# Minibinder edits against UDP-N-acetylmuramoyl-L-alanyl-D-glutamate--2,6-diaminopimelate ligase

The target was UDP-N-acetylmuramoyl-L-alanyl-D-glutamate--2,6-diaminopimelate ligase from Eubacteriales, possibly just one domain of it.

Target sequence: MELVPISKKFTILLDYAHNEVSTESLLTTLRAYKPHRLVVVFGCGGNRSKLRRYGMGEICAKMADFSILTEDNNRFEKVEDILADIRVGMNKGNPDAKFVEIPDRLDALHYAVDHAQEGDLIAVIGKGHETYRDREGVKTPFLERELLEEYAQQIGLE

Starting binder: SRLLEKAERFIEMLEKLGFPPEVALYILLLFRRIRQLKKRIKEGDANREAVERELQRAKRKLRMVAKKAKKESGSNSDVSVDDLIRFAEDN

Predicted structure:
């Protein structure tokens, strides 16, 4: 878990929360900050239990003001299939849930920053400080803190 | 919920001690992490040695964050970093 201090207008953090119980605990705690919006960026691993996908979707739909659904470690599963399962959970948890689906996680991080509102709290969950993303069994460098810092510098965020 | 109420009171307490709101949130999240790791050790996690290393890392980070924020705020608060650590260990 770590803060990524890239803006004075909104707060963004990284956390390892990746199951329903840990995510519920995290989001409940973050509500104490009284953010303008609680925004969650998350995905689920490929070639893993679908029950986690349904549970993650359900809890984020109930507890976040806005969600950005994206990839995590897809492995040998199509991201579209993983997102479809999460969407089932989202709709079950709150039929009026506000969310977007952005399959590429870098694009999802940029979207979160680009659309952040003053006083937002953005929780990027699942990877924590992992250094890679797994697509089709190939792990490539993916350091979210550095990617966010690089983007913030690129666009002159302050 | 009871968890939310405790978290709100904790952030309010840290703000009264001179910690900026974002730092207070971070300290709260570190306490949550420490509590989770202690629970895994108590429940006999198979990876006990790794969990204990992470617990010590989280405690060190809490000390560093609390000291830095106290210094930057210019506050001479009487609350010690060790008191914060004991609070996390007891809760």
């Amino acid at each position: 878990m770590e803060l990524v201090p890239i803006s004075k207008k909104f707060t963004i953090l990284l956390d390892y929360a990746h199951n329903e119980v840990s995510t519920e605990s995290l989001l409940t705690t973050l509500r104490a900050y009284k953010p303008h919006r609680l925004v969650v960026v998350f995905g689920c691993g490929g070639n893993r239990s679908k029950l986690r996908r349904y549970g993650m979707g359900e809890i984020c739909a109930k507890m976040a003001d806005f969600s950005i659904l994206t990839e995590d470690n897809n492995r040998f599963e199509k991201v579209e299939d993983i997102l479809a399962d999460i969407r089932v959970g989202m709709n079950k948890g709150n039929p009026d849930a506000k969310f977007v689906e952005i399959p590429d996680r870098l694009d999802a991080l940029h979207y979160a920053v680009d659309h952040a509102q003053e006083g937002d709290l953005i929780a990027v969950i699942g990877k924590g400080h992992e250094t890679y993303r797994d697509r089709e069994g190939v792990k490539t460098p993916f350091l979210e803190r550095e990617l966010l810092e690089e983007y913030a510098q690129q666009i002159g965020l302050e | 919920s009871r968890l939310l109420e405790k978290a709100e009171r904790f952030i309010e307490m840290l703000e009264k001690l001179g910690f900026p709101p974002e730092v207070a949130l971070y300290i709260l999240l570190l306490f949550r992490r420490i509590r989770q790791l202690k629970k895994r050790i108590k429940e006999g996690d198979a990876n006990r040695e790794a969990v204990e290393r992470e617990l010590q890392r989280a405690k060190r980070k809490l000390r560093m964050v609390a000291k830095k924020a106290k210094k930057e705020s210019g506050s001479n608060s009487d609350v010690s970093v060790d008191d914060l650590i004991r609070f996390a260990e007891d809760n």

Every structure and binding effect described here was computed, not measured.

## Glutamate 22 to aspartate and leucine 25 to isoleucine

In the binder's second helix, Glu22 lay against target Leu3 and Thr11, and Leu25 against target Tyr33 and Leu121. Predicted binding after both edits was sharply reduced, and the starting design remained the running best.

Asp22 only grazed target Leu3, while Ile25 met target Thr11 and Tyr33 but missed Leu121. A shorter acid and a side chain branched near the backbone may both have fitted poorly, though their effects could not be separated.

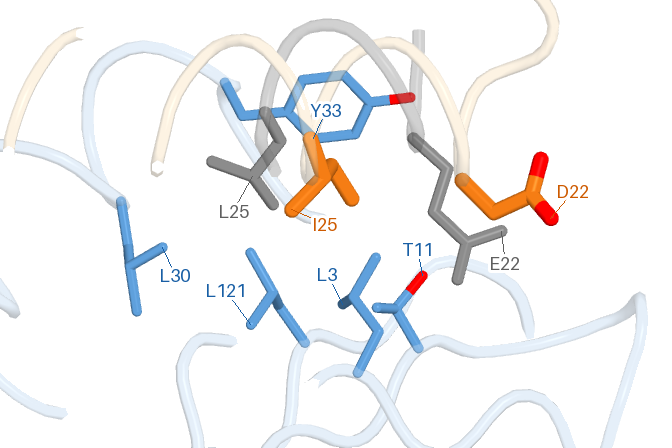
Leucine 25 to isoleucine and glutamate 22 to aspartate, with old side chains gray, new ones orange and target residues, including Leu3, Thr11, Tyr33 and Leu121, blue. Only one of the repeated predictions is pictured each time, with dashes for its possible hydrogen bonds; only those that persist from model to model count as bonds in the text.

## Aspartate 78 to threonine

Binder Asp78 sat in a loop with no lasting hold on the target. The predicted call on threonine was essentially no change in binding, so it was not kept. Thr78 also stayed clear of the target, which probably made the lost charge unimportant.

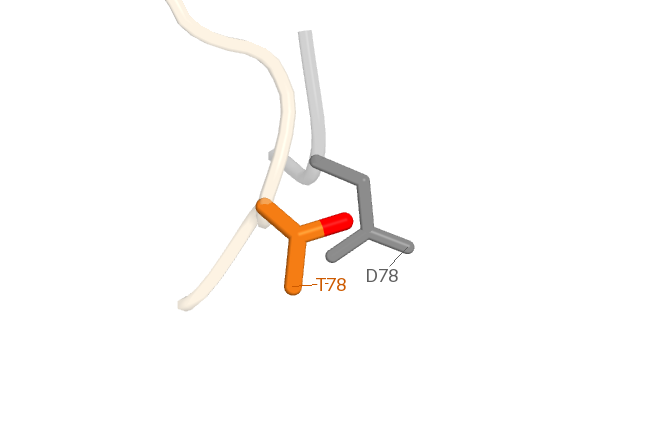
Aspartate 78 to threonine, with no target residue close enough to draw.

## Leucine 3 to histidine and glutamate 8 to aspartate

In the binder's first helix, Leu3 touched target Thr28 and Glu8 touched target Ala32, both on a target helix. Versus the running best, this design was predicted to bind far worse.

It could not be placed reliably on the target. Histidine is more polar than leucine, and aspartate is shorter and less helix-friendly than glutamate, so either could have loosened the packing.

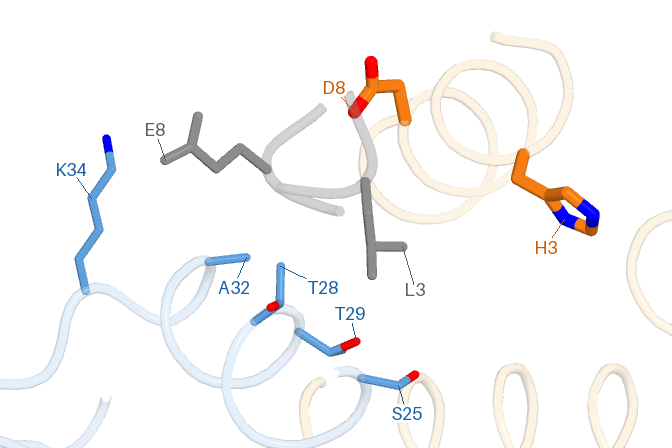
Leucine 3 to histidine and glutamate 8 to aspartate, overlaid on the earlier pose near target Thr28 and Ala32.

## Leucine 4 to alanine

Binder Leu4, in the first helix, rested on target Arg31 and Ala32. With alanine there, the complex was expected to form less readily.

Ala4 merely brushed target Thr28, and binder Tyr26 lost touch with target Met1. A methyl group was probably too short to cover the surface that leucine had reached.

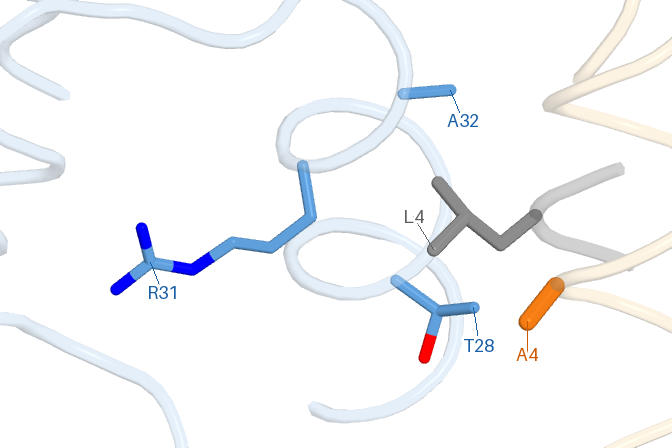
Leucine 4 to alanine, beside target Thr28, Arg31 and Ala32.

## Tyrosine 26 to arginine

Binder Tyr26, in the second helix, lay on Met1 and Leu3 in the target's N-terminal loop. Under the edit to arginine, modelled binding was much worse.

No dependable binding geometry emerged. This version of the binder may have relied on the ring covering those nonpolar residues, but that did not establish a general need for tyrosine.

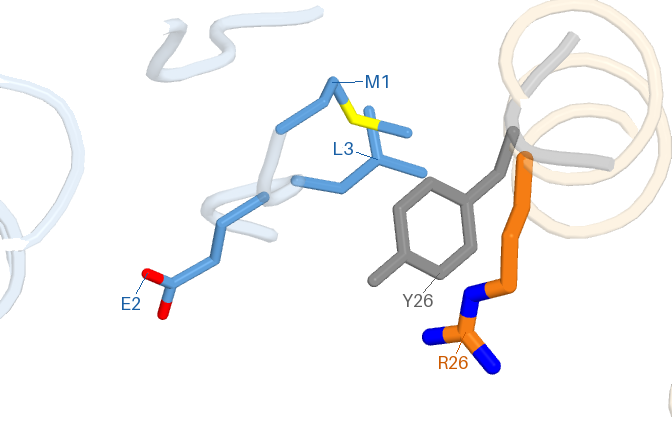
Tyrosine 26 to arginine, near target Met1, Glu2 and Leu3.

## Leucine 29 to lysine

One helical turn along, binder Leu29 nestled against target Met1 and Leu30. The computed verdict on the lysine design was strongly detrimental.

Its position on the target was uncertain. The likely reason was the cost of pulling a charged amine out of water and setting it among hydrophobic side chains.

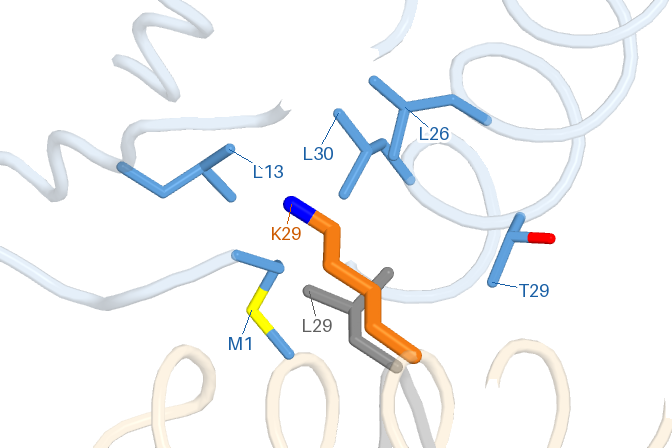
Leucine 29 to lysine, overlaid on the earlier pose near target Met1, Leu13 and Leu30.

## Leucine 3 to phenylalanine and arginine 32 to methionine

Binder Leu3 touched target Thr28. Binder Arg32, in the second helix, hydrogen-bonded to target Ser25 and the backbone of Ser22, and leaned on target Leu26 and Thr29. Predicted binding after the two edits was greatly reduced.

The model gave no trustworthy arrangement. Methionine could not replace arginine's hydrogen bonds, and phenylalanine may have been too bulky, but neither was tried alone.

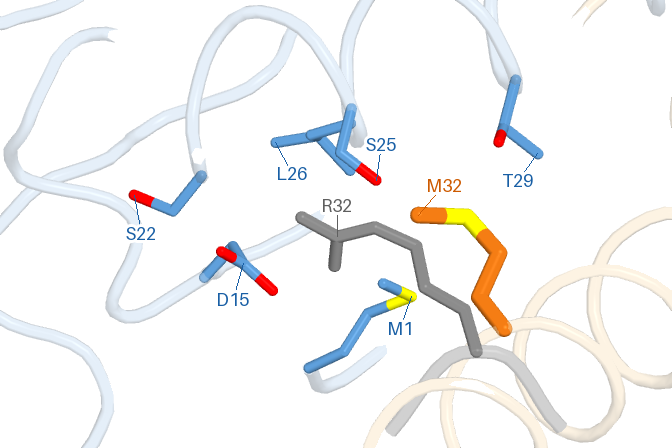
Arginine 32 to methionine, near target Ser22, Ser25, Leu26 and Thr29.

## Glutamate 8 to proline and leucine 25 to phenylalanine

Binder Glu8 contacted target Ala32, and binder Leu25 contacted target Tyr33 and Leu121. The predicted call on this pair was a large loss of binding.

The design found no convincing seat on the target. Proline lacks the backbone NH that a helix uses for hydrogen bonding, and a ring at 25 may have crowded its neighbors. Either could have been enough.

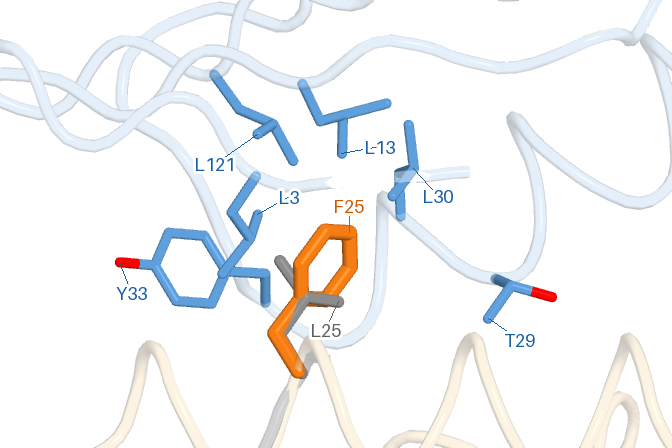
Leucine 25 to phenylalanine, overlaid on the earlier pose near target Leu3, Tyr33 and Leu121.

## Arginine 32 to histidine

Binder Arg32 reached across target Leu26 and Thr29 to hydrogen-bond with Ser25 and the Ser22 backbone. Versus the running best, the histidine design was predicted to bind better, and it became the new running best.

His32 packed against target Ser25, Leu26 and Thr29 and hydrogen-bonded to Thr29. Target Tyr33 gained a hydrogen bond from the binder's Pro21 backbone and a contact with binder Ile11. Binder Leu25 picked up target Leu3 while losing Leu121, and the binder's contacts from Leu4 to target Arg31 and from Tyr26 to target Met1 lapsed. The compact polar ring may have let the helices settle more snugly.

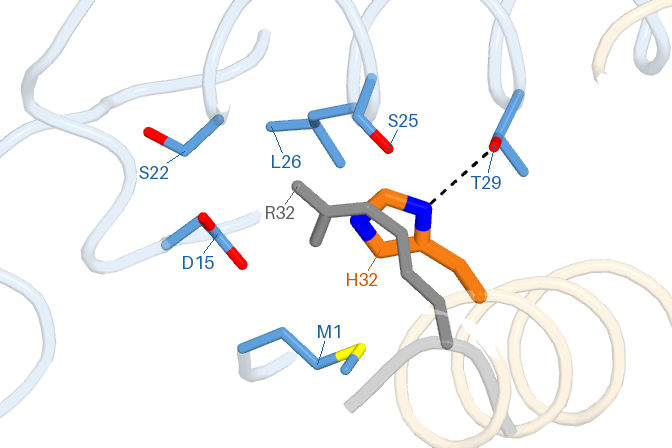
Arginine 32 to histidine, near target Ser22, Ser25, Leu26 and Thr29.

## Leucine 3 to alanine

In the new running best, binder Leu3 touched target Ser25 as well as Thr28. With alanine in its place, the complex was expected to form less readily.

Ala3 kept no consistent contact with the target. As at position 4, leucine's length seemed necessary to reach the target helix.

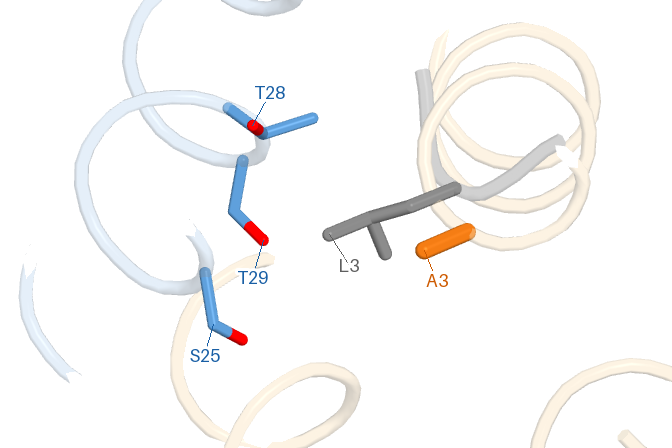
Leucine 3 to alanine, beside target Ser25, Thr28 and Thr29.

## Glutamate 22 to leucine

Binder Glu22 by now only skimmed target Leu3. Under the edit to leucine, modelled binding was better, and this design took over as the running best.

Leu22 settled on Thr11 in a target strand, a contact that binder Leu25 gave up. An uncharged side chain probably suited this largely nonpolar patch better than a carboxylate, consistent with the poor showing of the design containing Asp22.

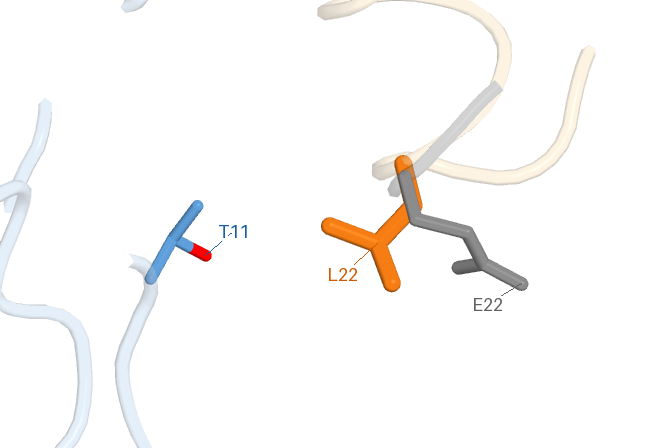
Glutamate 22 to leucine, beside target Thr11.

## Alanine 7 to proline

Binder Ala7, within the first helix, lightly touched target Thr29 and Ala32. The computed verdict on proline was severely detrimental.

No well-defined complex was obtained. Alanine contributed little surface, so the likelier cause was distortion of the helix that carried binder Leu3, Leu4 and Ile11.

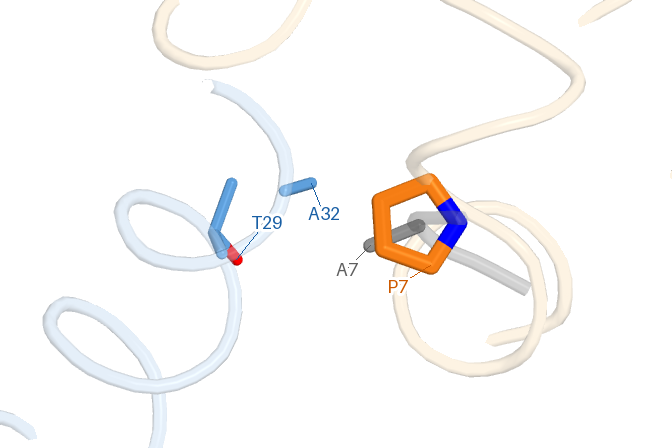
Alanine 7 to proline, beside target Thr29 and Ala32.

## Leucine 25 to tyrosine

Binder Leu25 sat among target Leu3, Tyr33 and Leu121. Predicted binding after the edit to tyrosine was steeply reduced.

The binder's placement became unreliable. A rigid ring with a polar tip probably did not fit this hydrophobic space. The designs with isoleucine and phenylalanine here had also fared badly, although each carried a second edit.

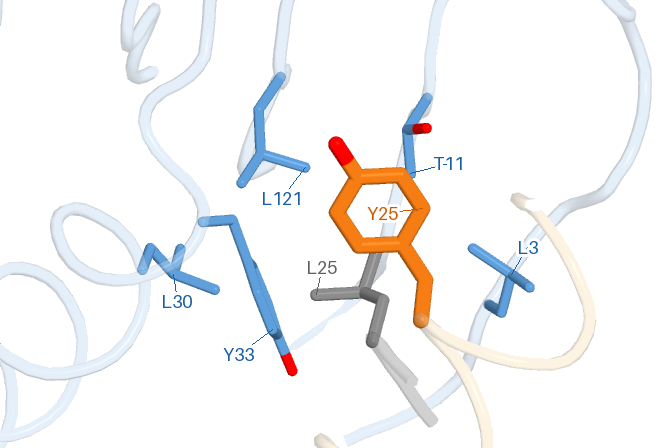
Leucine 25 to tyrosine, among target Leu3, Thr11, Leu30, Tyr33 and Leu121.

## Proline 21 to phenylalanine and leucine 29 to tryptophan

Binder Pro21, early in the second helix, hydrogen-bonded through its backbone to target Tyr33. Binder Leu29 touched target Met1, Leu3 and Leu13. The predicted call on the pair was much weaker binding.

The model could not position this design with confidence. Tryptophan may have overfilled the space at 29, or losing proline may have shifted the start of the helix.

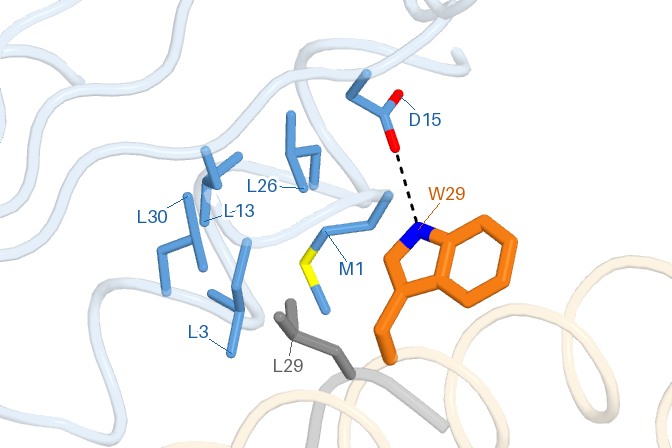
Leucine 29 to tryptophan, among target Met1, Leu3, Leu13, Leu26 and Leu30.

## Leucine 17 to methionine and lysine 67 to glutamate

Neither Leu17, in the binder's first helix, nor Lys67, in its third, made lasting contact with the target. Versus the running best, this design was predicted to bind better, and both edits were carried forward.

Met17 and Glu67 also stayed off the target, while binder Leu4 moved from target Thr28 to Arg31 and Ala32. The contacts did not clearly explain the gain. An effect on the binder's own packing or charge was possible, but neither edit could be credited alone.

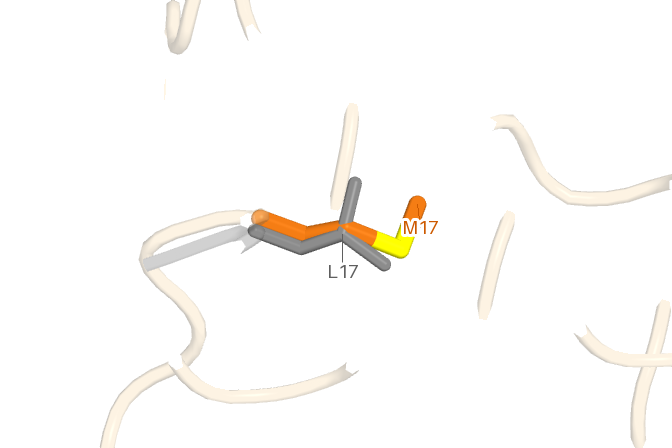
Leucine 17 to methionine, with no target residue close enough to draw.

## Isoleucine 11 to phenylalanine

Binder Ile11, in the first helix, rested on target Ala32. With phenylalanine there, the complex was expected to form about as readily, so the edit was not kept.

Phe11 reached both Ala32 and Tyr33 of the target. However, the hydrogen bond from binder Pro21 to Tyr33 disappeared, and binder Leu4 slid from target Arg31 and Ala32 to Thr28. The gains and losses may have cancelled.

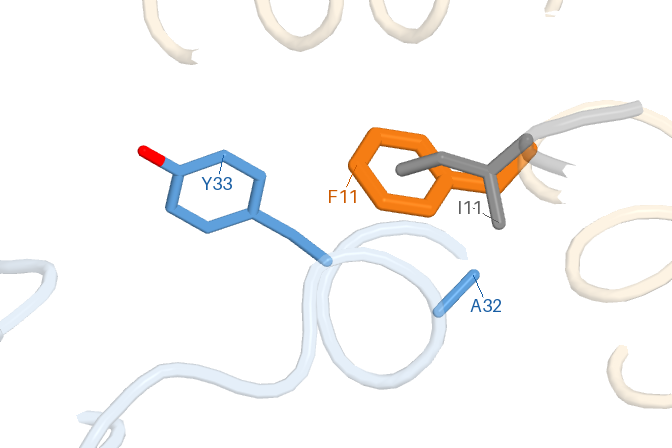
Isoleucine 11 to phenylalanine, beside target Ala32 and Tyr33.

## Glutamine 56 to arginine

Binder Gln56, in the third helix, had no regular partner on the target. Under the edit to arginine, modelled binding was practically unaffected, and the running best stood.

Arg56 found no partner either, which probably explained the indifference. Binder Ile11 lost its contact with target Ala32 at no evident cost.

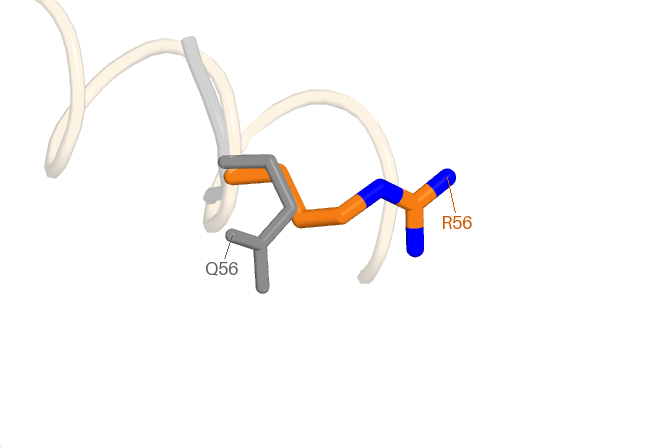
Glutamine 56 to arginine, with no target residue close enough to draw.

## Isoleucine 11 to phenylalanine and tyrosine 26 to arginine

Binder Ile11 touched target Ala32, and binder Tyr26 touched target Leu3 but no longer Met1. The computed verdict on the two edits was roughly inconsequential, and neither was kept.

Phe11 again met target Ala32 and Tyr33, with the same shift of binder Leu4 and loss of the Pro21 hydrogen bond. Arg26 just grazed target Leu3. Arginine here had been very costly in the starting design, so its effect apparently depended on context. The edits accumulated since then, or Phe11, may have made the tyrosine dispensable.

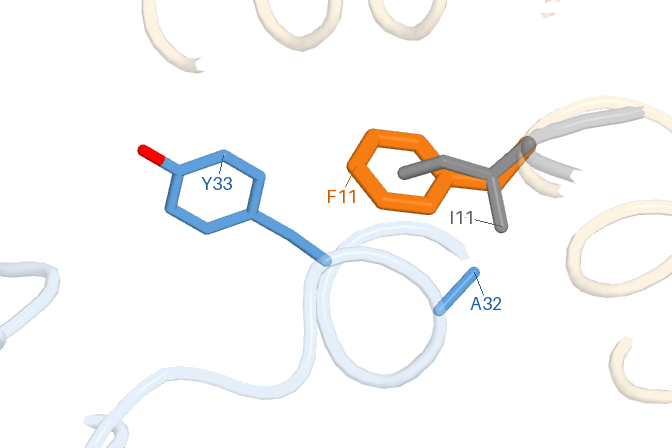
Isoleucine 11 to phenylalanine, beside target Ala32 and Tyr33.

## The best design

The best design combined arginine 32 to histidine, glutamate 22 to leucine, leucine 17 to methionine and lysine 67 to glutamate. It was predicted to bind far better than the start, with a confidently modelled interface. In that model, binder Leu22 rested on target Leu3, Leu25 again touched target Thr11, and His32 also reached target Met1.

Final binder: SRLLEKAERFIEMLEKMGFPPLVALYILLLFHRIRQLKKRIKEGDANREAVERELQRAKRKLRMVAEKAKKESGSNSDVSVDDLIRFAEDN

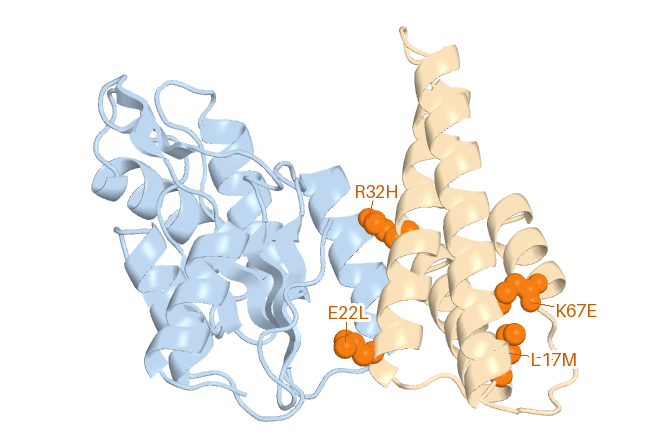
The whole final complex, with the target pale blue, the binder pale orange and side chains that differ from the start as orange spheres.

## What this target wanted from a binder

The predictions favored leucines at binder positions 22, 25 and 29, covering a mostly hydrophobic patch formed by target Met1, Leu3, Thr11, Leu13, Tyr33 and Leu121. They preferred histidine to arginine at 32, where the ring both packed against and hydrogen-bonded to target Thr29. On the first helix, they favored leucine over alanine at 3 and 4, reaching target Ser25, Thr28, Arg31 and Ala32.

Position 11 accepted isoleucine or phenylalanine, and position 26 tolerated arginine only in a later design that also carried Phe11. Away from the interface, the edits at 56 and 78 made little difference, while Met17 and Glu67 were favored as a pair for unclear reasons.

The predictions argued against lysine at 29, tyrosine at 25 and proline at 7. Designs with aspartate at 22, proline at 8, or phenylalanine or tryptophan at 3, 21, 25 or 29 also did badly, but those were paired edits and offered weaker evidence about any one position.